# Redesigning a three-helix minibinder against a lipocalin-like protein

The target was a lipocalin-like domain-containing protein from a Myxococcales bacterium.

Target sequence: MRIVSILFAFTLLTACASEHESLQGTWSTNFDTEETITEDAWGANTIDQWDASTNTVIVRTPDDAEWSPGTYSKIIYTDPVEESFYYCIAAFGKETAEAALNEEVSVDDSDPDNAGCGDFAWTKMTLK
Starting binder, a 64-residue minibinder: QSLFEKLQEEFKKDKTPKAKRIIKNALQDMLFNGLMTKKKPSEEDKELVEKIFELIEEIDKDSQ

Here is the predicted structure of the unmutated complex.
Amino acid sequence: MRIVSILFAFTLLTACASEHESLQGTWSTNFDTEETITEDAWGANTIDQWDASTNTVIVRTPDDAEWSPGTYSKIIYTDPVEESFYYCIAAFGKETAEAALNEEVSVDDSDPDNAGCGDFAWTKMTLK
Amino acid sequence: QSLFEKLQEEFKKDKTPKAKRIIKNALQDMLFNGLMTKKKPSEEDKELVEKIFELIEEIDKDSQ
């Protein structure tokens, strides 16, 4: 019976690593800026958790930042197509990772060039 | 002309909900990807952050 639990956990770990790895790289944004995703960082923010089953990433602002130090933000992203994907910041500057995860935002990822992520648009990332 | 000044001008020209979402997304990007993670912001950076929050608030008030 405990063997089944070990196998389930192993499968989940493998899936998370593969999708997170596929988004690592340096991307050009629709604002003509550059963002880099690594194993442990999304830009200047550290990655606290990556849930590939819900396309959700929780990041943490550095403890020595001037504004909102050590706070958590939620990123929702679209699956990449032809070296592009979109993301939005669905929760910004929360005191805990749980608060960021629990923030409810009306998200429409069906047409990210035109649809909204709450009161915001989507950011387009194009692989450099 | 700075990116912030261009966004201010765009808000003056276009009050549609879609334009407001795009302008707010650009302002949020300036915060998320640069200013809010700075360890040693300049006085110009601090003034810019204040201006960004003020413009977001102005856009939100216009949407009421």

Every structure and outcome described here was computed rather than measured; the effects are likely, but remain unverified predictions.

1. The first variant carried two mutations in the binder's helix 3, Asp45 to Phe and Val49 to Phe. Its predicted grip on the target was far looser than that of the current lead, at this point the starting design, which therefore stayed in place. In the lead, Val49 packed against the target's Trp67, while Asp45 only grazed the same residue. With both phenylalanines present, the model could not place the binder reliably, so there were no new contacts to compare. Two added aromatic rings may have been too bulky for the space around Trp67, though the pair cannot be separated.

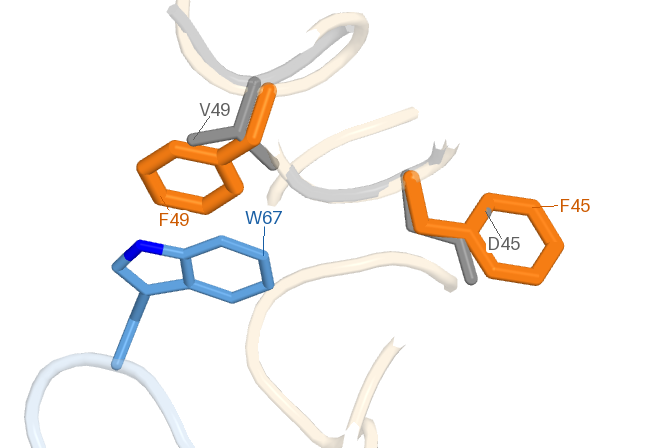
Close-up of Asp45 to Phe and Val49 to Phe with the target's Trp67; old side chains are gray, new ones orange and target residues blue. These views use one predicted model apiece and draw its polar contacts as dashes; a bond that most other predictions lack is treated as absent in the text.

2. The next variant combined Phe32 to Leu with Leu35 to Met, both in helix 2. It was expected to roughly equal the current lead in binding the target, and the lead was kept. Phe32 had been buried among the target's Val59, Ile75, Ile89 and Phe92. Leu32 kept Ile89 and Phe92, lost Val59 and Ile75, and touched Ser73, while its backbone hydrogen-bonded to Asn45. Residue 35 made only slight contact with Trp67 before and after. Leucine is also greasy, which may be why it could stand in for the ring here.

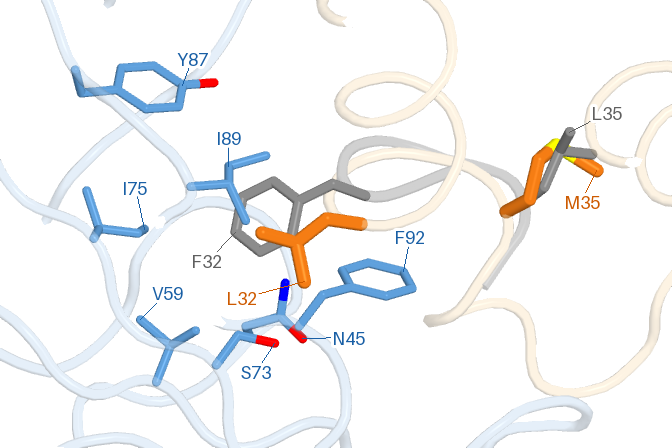
Close-up of Phe32 to Leu and Leu35 to Met with the target's Asn45, Val59, Ser73, Ile75, Tyr87, Ile89 and Phe92.

3. Then came Asp29 to Leu in helix 2, with Thr37 to Gly in the loop that follows it. Edited this way, the binder was predicted to bind the target about as strongly as before, so the lead did not change. Asp29 had packed against the target's Phe31 but sat near Glu35, which carries the same negative charge. Leu29 removed that clash of charges and touched Thr29, Phe31 and Thr123. Meanwhile Gly37 lost most of Thr37's packing on Ala44 and Pro62. A gain at one site may have offset a loss at the other, but the pairing leaves that open.

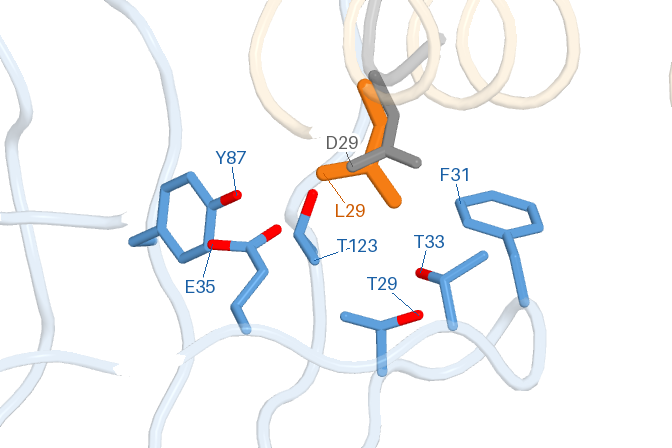
Close-up of Asp29 to Leu with the target's Thr29, Phe31, Thr33, Glu35, Tyr87 and Thr123.

4. Two more helix 2 mutations followed, Arg21 to Lys and Leu35 to Ala. Relative to the current lead, they were predicted to weaken the association with the target, and they were dropped. Arg21's side chain had hydrogen-bonded to the backbone of the target's Asn114 and packed along Gly116, Asp119, Phe120 and Ala121. Lys21 kept the backbone pairing with Ala121 but touched only Ala115 and Phe120 with its side chain. Lysine has the same charge but fewer hydrogen-bonding groups, a plausible reason for the loss. Residue 35 still made only marginal contact with Trp67.

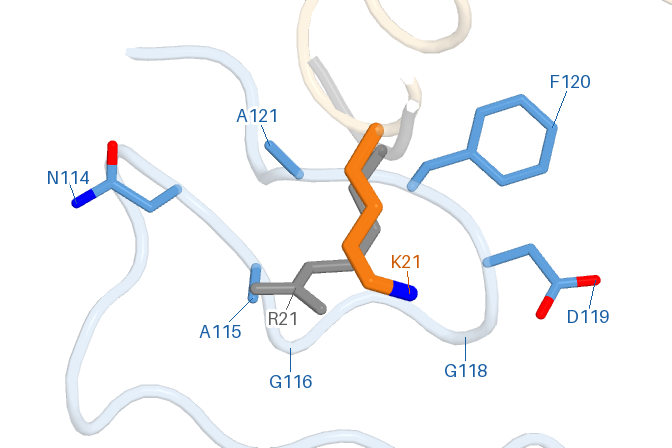
Close-up of Arg21 to Lys with the target's Asn114, Ala115, Gly116, Gly118, Asp119, Phe120 and Ala121.

5. The following variant joined Lys18 to Asn and Ile22 to Leu, again in helix 2. Per the model, this pair probably impaired recognition of the target, so the current lead survived. Lys18 had hydrogen-bonded to the target's Asn114; the shorter Asn18 made only light contact with Asp113 and Asn114. Leu22 packed more fully on Ala121 than Ile22 had. Nearby, Lys24 exchanged its salt bridge with Asp119 for a hydrogen bond to that residue's backbone. The shorter reach at position 18 may have mattered, but neither mutation was tested alone.

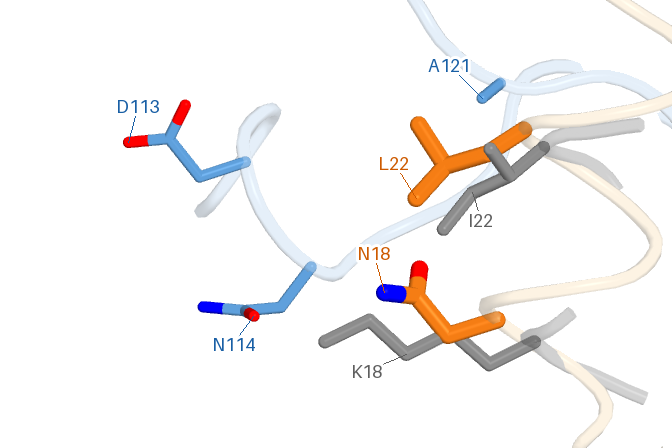
Close-up of Lys18 to Asn and Ile22 to Leu with the target's Asp113, Asn114 and Ala121.

6. Positions 29 and 37 came up again, now as Asp29 to Glu and Thr37 to Pro. Set against the current lead, the modelled verdict on this variant was better, and it became the new lead. Glu29 kept the packing on the target's Phe31 and the uneasy proximity to Glu35, but added hydrogen bonds to Tyr87 and Thr123. Pro37 packed on Ala44 and Pro62 just as Thr37 had. The longer acid's extra reach may explain the gain, although a contribution from the proline cannot be excluded.

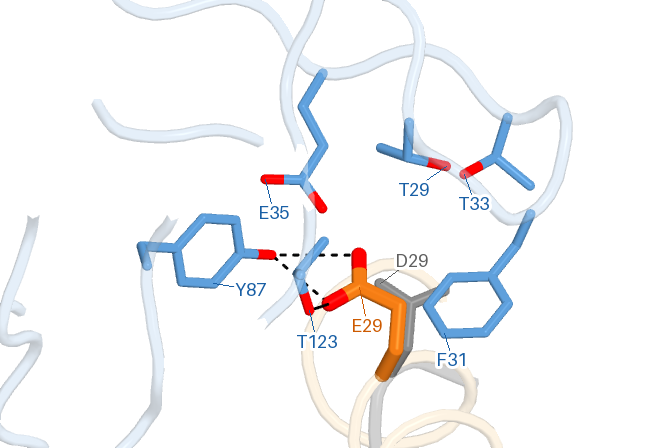
Close-up of Asp29 to Glu with the target's Thr29, Phe31, Thr33, Glu35, Tyr87 and Thr123.

7. On that background, the next variant brought Gln28 to Glu in helix 2 and Lys38 to Arg in the loop. Its predicted grip on the target was far looser than before, and both mutations were discarded. Gln28 had packed on the target's Ile89, Phe92 and Phe120, while Lys38 paired backbone to backbone with Glu66. The model offered no trustworthy placement for the variant, so the fate of those contacts is unknown. A negative charge set among greasy side chains is one possible cause, with Arg38 still a confounder.

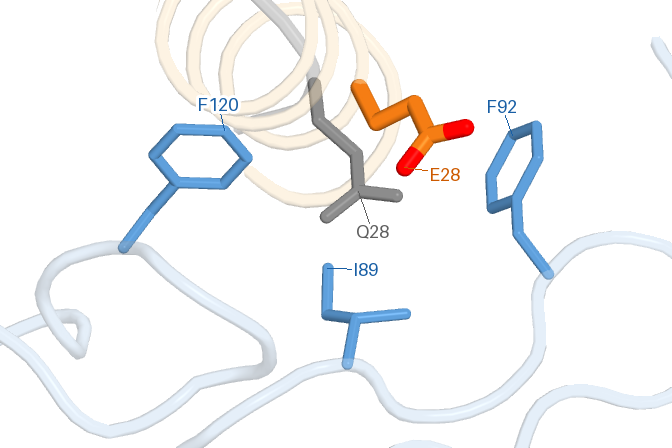
Close-up of Gln28 to Glu with the target's Ile89, Phe92 and Phe120.

8. Next, Lys24 to Arg was paired with Leu35 to Lys, both in helix 2. This variant was expected to fall far short of the current lead in binding the target, and the lead held. Lys24 had formed a salt bridge with the target's Asp119 and packed on Phe120; Leu35 had scarcely met Trp67. Again the model could not settle on a pose. Arginine keeps the positive charge, so charge at position 24 does not explain the drop. The contacts leave the cause unresolved.

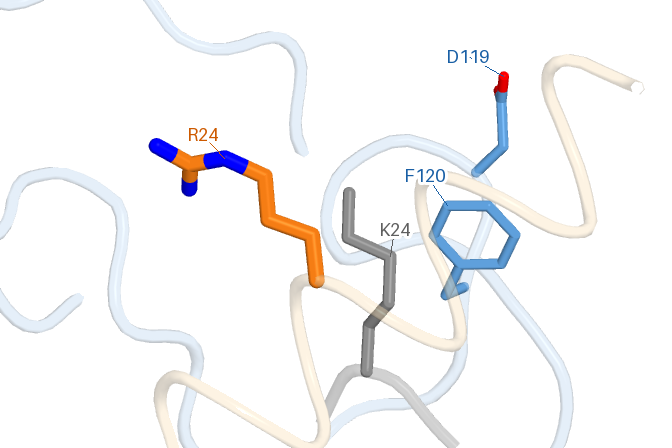
Close-up of Lys24 to Arg with the target's Asp119 and Phe120.

9. Asn25 to Leu in helix 2 was then joined to Lys46 to Asp in helix 3. With these edits, the binder was predicted to bind the target much less strongly, and neither was carried forward. Asn25 had packed on the target's Phe31 and Ala121, and its side chain had hydrogen-bonded to the backbone of Ala121 and to Thr123. Lys46 had packed on Trp67. No dependable complex emerged for the variant. Leucine cannot make hydrogen bonds through its side chain, which may have hurt, but Asp46 also reversed a charge.

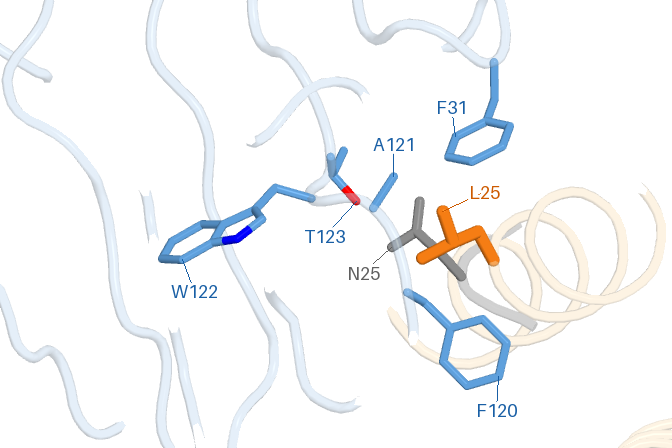
Close-up of Asn25 to Leu with the target's Phe31, Phe120, Ala121, Trp122 and Thr123.

10. Another helix 2 pair was Arg21 to Gly with Leu35 to Lys. Relative to the current lead, it was predicted to weaken the association with the target severely, so the lead stayed. Arg21 had lain across the target's Gly116, Asp119, Phe120 and Ala121, with a backbone pairing to Ala121. The model lost confidence in where the variant sat. Glycine has no side chain to supply that packing, a likely part of the problem, though Lys35 was present too.

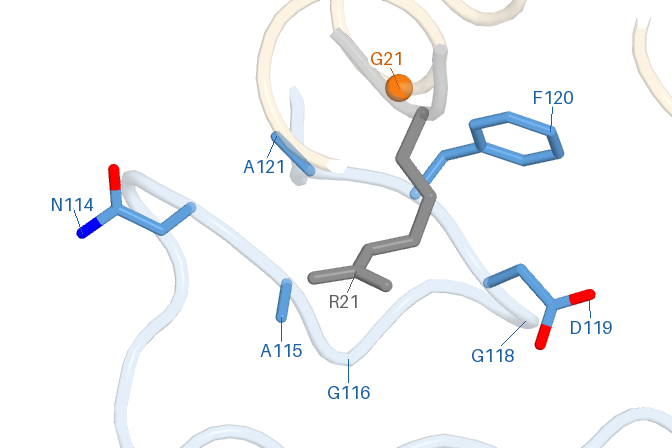
Close-up of Arg21 to Gly with the target's Asn114, Ala115, Gly116, Gly118, Asp119, Phe120 and Ala121.

11. Attention moved to the Trp67 side, with Pro41 to Gly in the loop and Val49 to Ile in helix 3. Per the model, the pair probably enhanced recognition of the target, and both mutations entered the new lead. Pro41 had packed on the target's Glu66 and Trp67, whereas Gly41 only skimmed them. Ile49 kept Val49's packing on Trp67, and Met36 lost its own contact there. Since listed contacts were mostly lost, they do not explain the gain; isoleucine's slightly larger greasy surface is only a candidate.

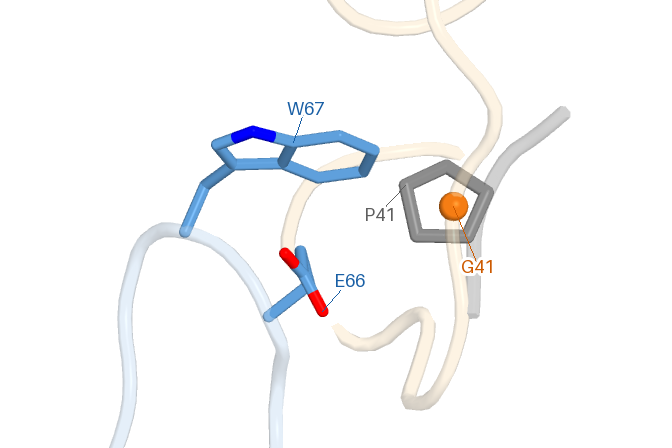
Close-up of Pro41 to Gly with the target's Glu66 and Trp67.

12. The next variant held Gln28 to Arg in helix 2 and Gly41 to Pro, which restored the original loop residue. Scored against the current lead, it came out better in the prediction, and it took over as lead. Arg28 packed on the target's Ile89, Phe92 and Phe120, and its side chain hydrogen-bonded to the backbone of Ile89. Pro41 regained its packing on Glu66 and Trp67. Lys24 did give up its salt bridge with Asp119 for a bond to the backbone there. Arginine's length and hydrogen-bonding capacity may have helped, alongside the proline.

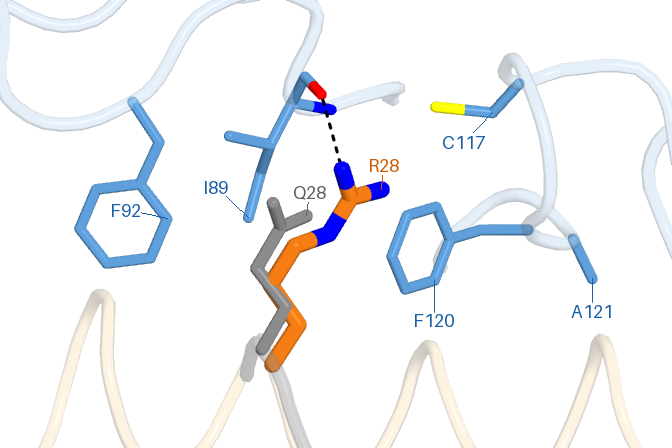
Close-up of Gln28 to Arg with the target's Ile89, Phe92, Cys117, Phe120 and Ala121.

13. Arg28 to Gln was then tried with Met36 to Phe, both in helix 2. The variant's predicted grip on the target was far looser than before, and the lead was retained. Gln28 lost the hydrogen bond to Ile89's backbone and the packing on Phe92, keeping Ile89 and Phe120. Phe36 still packed on the target's Trp67 and Phe92, as Met36 had. Losing arginine's hydrogen bond probably contributed, but the contacts hardly account for so large a drop, and the rigid ring at 36 may share the blame.

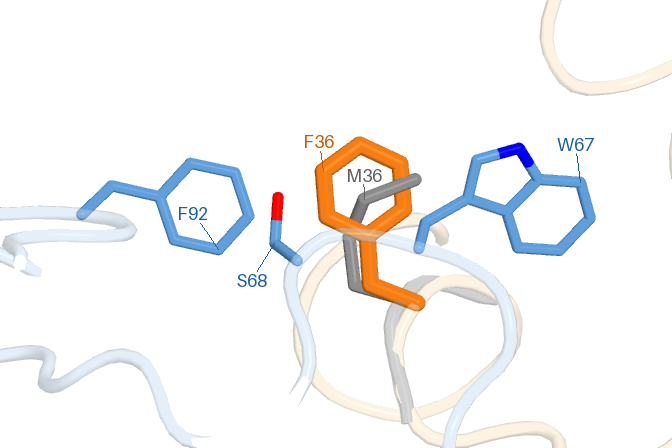
Close-up of Met36 to Phe with the target's Trp67, Ser68 and Phe92.

14. Position 21 returned as Arg21 to Tyr, accompanied by Leu35 to Ile. The variant was expected to fall far short of the current lead in binding the target, and it was set aside. Arg21 had bonded to Asn114's backbone and packed on the target's Ala115, Asp119, Phe120 and Ala121. No believable pose was found with Tyr21. Tyrosine is large but lacks arginine's positive charge, which may have suited the neighbourhood of Asp119; Ile35 remains an untested partner in the result.

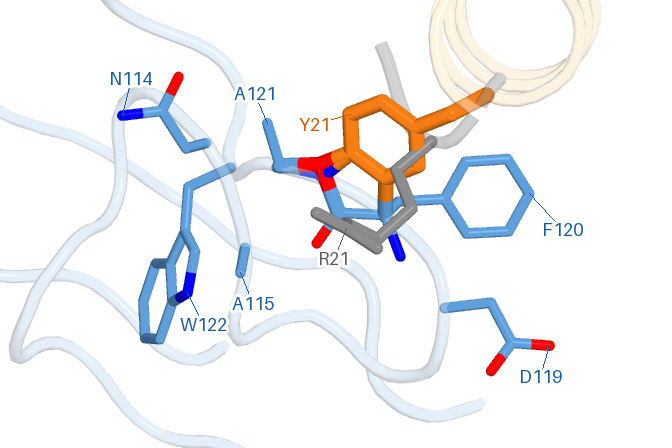
Close-up of Arg21 to Tyr with the target's Asn114, Ala115, Asp119, Phe120, Ala121 and Trp122.

15. Glu29 to Leu in helix 2 came with Pro41 to His in the loop. Edited this way, the binder was predicted to bind the target less strongly, so the lead did not move. Glu29 had hydrogen-bonded to the target's Tyr87; Leu29 packed on Phe31, Tyr87 and Thr123 without that bond. His41 kept the packing on Glu66 and Trp67 and added a hydrogen bond from its backbone to Glu66. Losing the polar contact at 29 is the likelier cause, but it was not isolated.

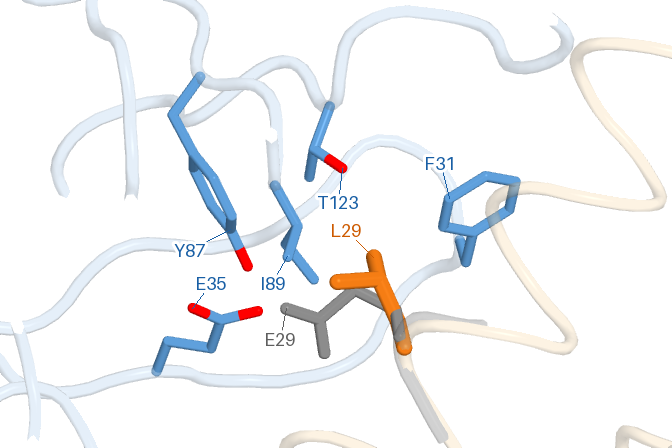
Close-up of Glu29 to Leu with the target's Phe31, Glu35, Tyr87, Ile89 and Thr123.

16. Two tyrosines came next, Leu3 to Tyr in helix 1 and Leu35 to Tyr in helix 2. Relative to the current lead, they were predicted to weaken the association with the target greatly, and they were rejected. Tyr3 packed on the target's Phe31, as Leu3 had, and Tyr35 now packed on Trp67. Elsewhere, Leu31 lost Phe92, Phe32 lost its backbone bond to Asn45, and Asn33 lost its bond to Ala44's backbone. The added bulk may have disturbed these neighbours.

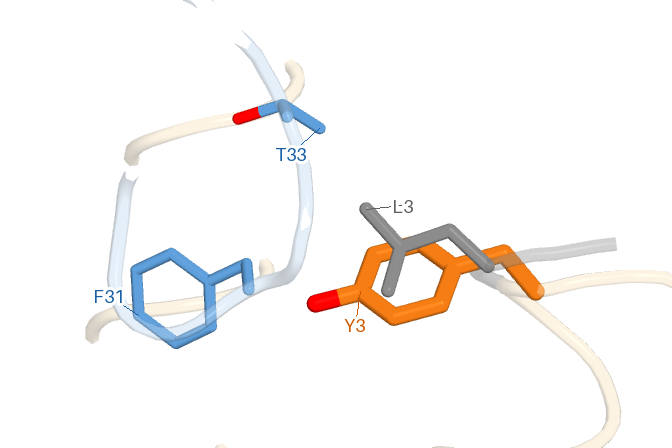
Close-up of Leu3 to Tyr with the target's Phe31 and Thr33.

17. Last came Phe32 to Ile in helix 2 with Lys39 to Met in the loop. Per the model, the pair probably impaired recognition of the target badly, and the lead stood. Ile32 kept Ile89 and Phe92 but lost the target's Val59, Ser73 and Ile75. Met39 still packed on Asp64 but gave up Lys39's salt bridge with it. Both losses could matter. A missing ring cannot be the whole story, since Leu32 had held level in its earlier pairing.

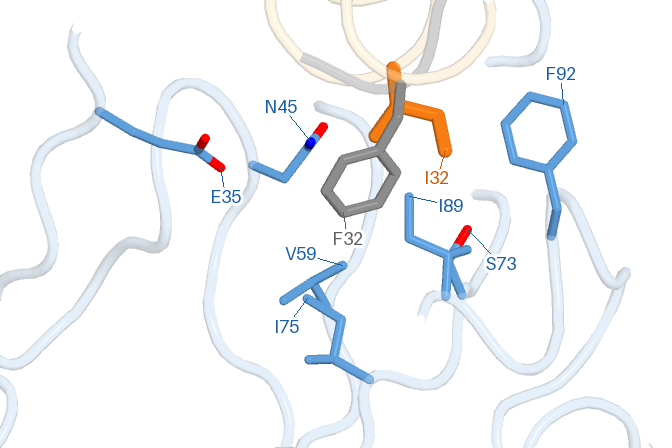
Close-up of Phe32 to Ile with the target's Glu35, Asn45, Val59, Ser73, Ile75, Ile89 and Phe92.

The overall best was therefore the variant from paragraph 12, predicted to be far better than the starting design. It differed from the start by Gln28 to Arg, Asp29 to Glu, Thr37 to Pro and Val49 to Ile.

Final binder: QSLFEKLQEEFKKDKTPKAKRIIKNALREMLFNGLMPKKKPSEEDKELIEKIFELIEEIDKDSQ

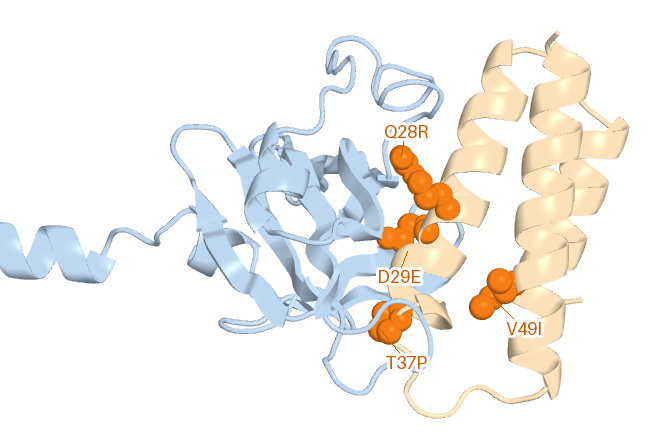
The whole final complex, target in pale blue and binder in pale orange, with the side chains that differ from the start shown as orange spheres.

What did this target seem to want? The predictions favored a binder whose helix 2 carries most of the interface. At position 32 they favored a large greasy side chain facing Val59, Ile75, Ile89 and Phe92: phenylalanine stayed in the lead, leucine held level, and isoleucine fell well behind, each in company with another mutation. Position 21 favored arginine beside Asn114 and Asp119; lysine, glycine and tyrosine all fared worse, though always with a change at 35. Position 28 favored a long side chain that can both pack and hydrogen-bond, with arginine ahead of glutamine and glutamate a poor prospect. Position 29 favored glutamate, which can reach Tyr87, while leucine was at best neutral. Asparagine at 25 and lysines at 18, 24 and 39 were worth keeping for their polar contacts.

Around Trp67, the predictions favored a modest greasy residue at 49, valine or isoleucine, over phenylalanine. Proline at 37 and 41 sat in the final design, but position 41 gave mixed signals. Position 35 touched little, and none of its replacements appeared in an improved variant. The predictions advise against crowding Trp67 with aromatic rings, placing negative charge at 28, or giving up the polar contacts of helix 2. Because mutations came in pairs, each of these lessons is a lead to test singly.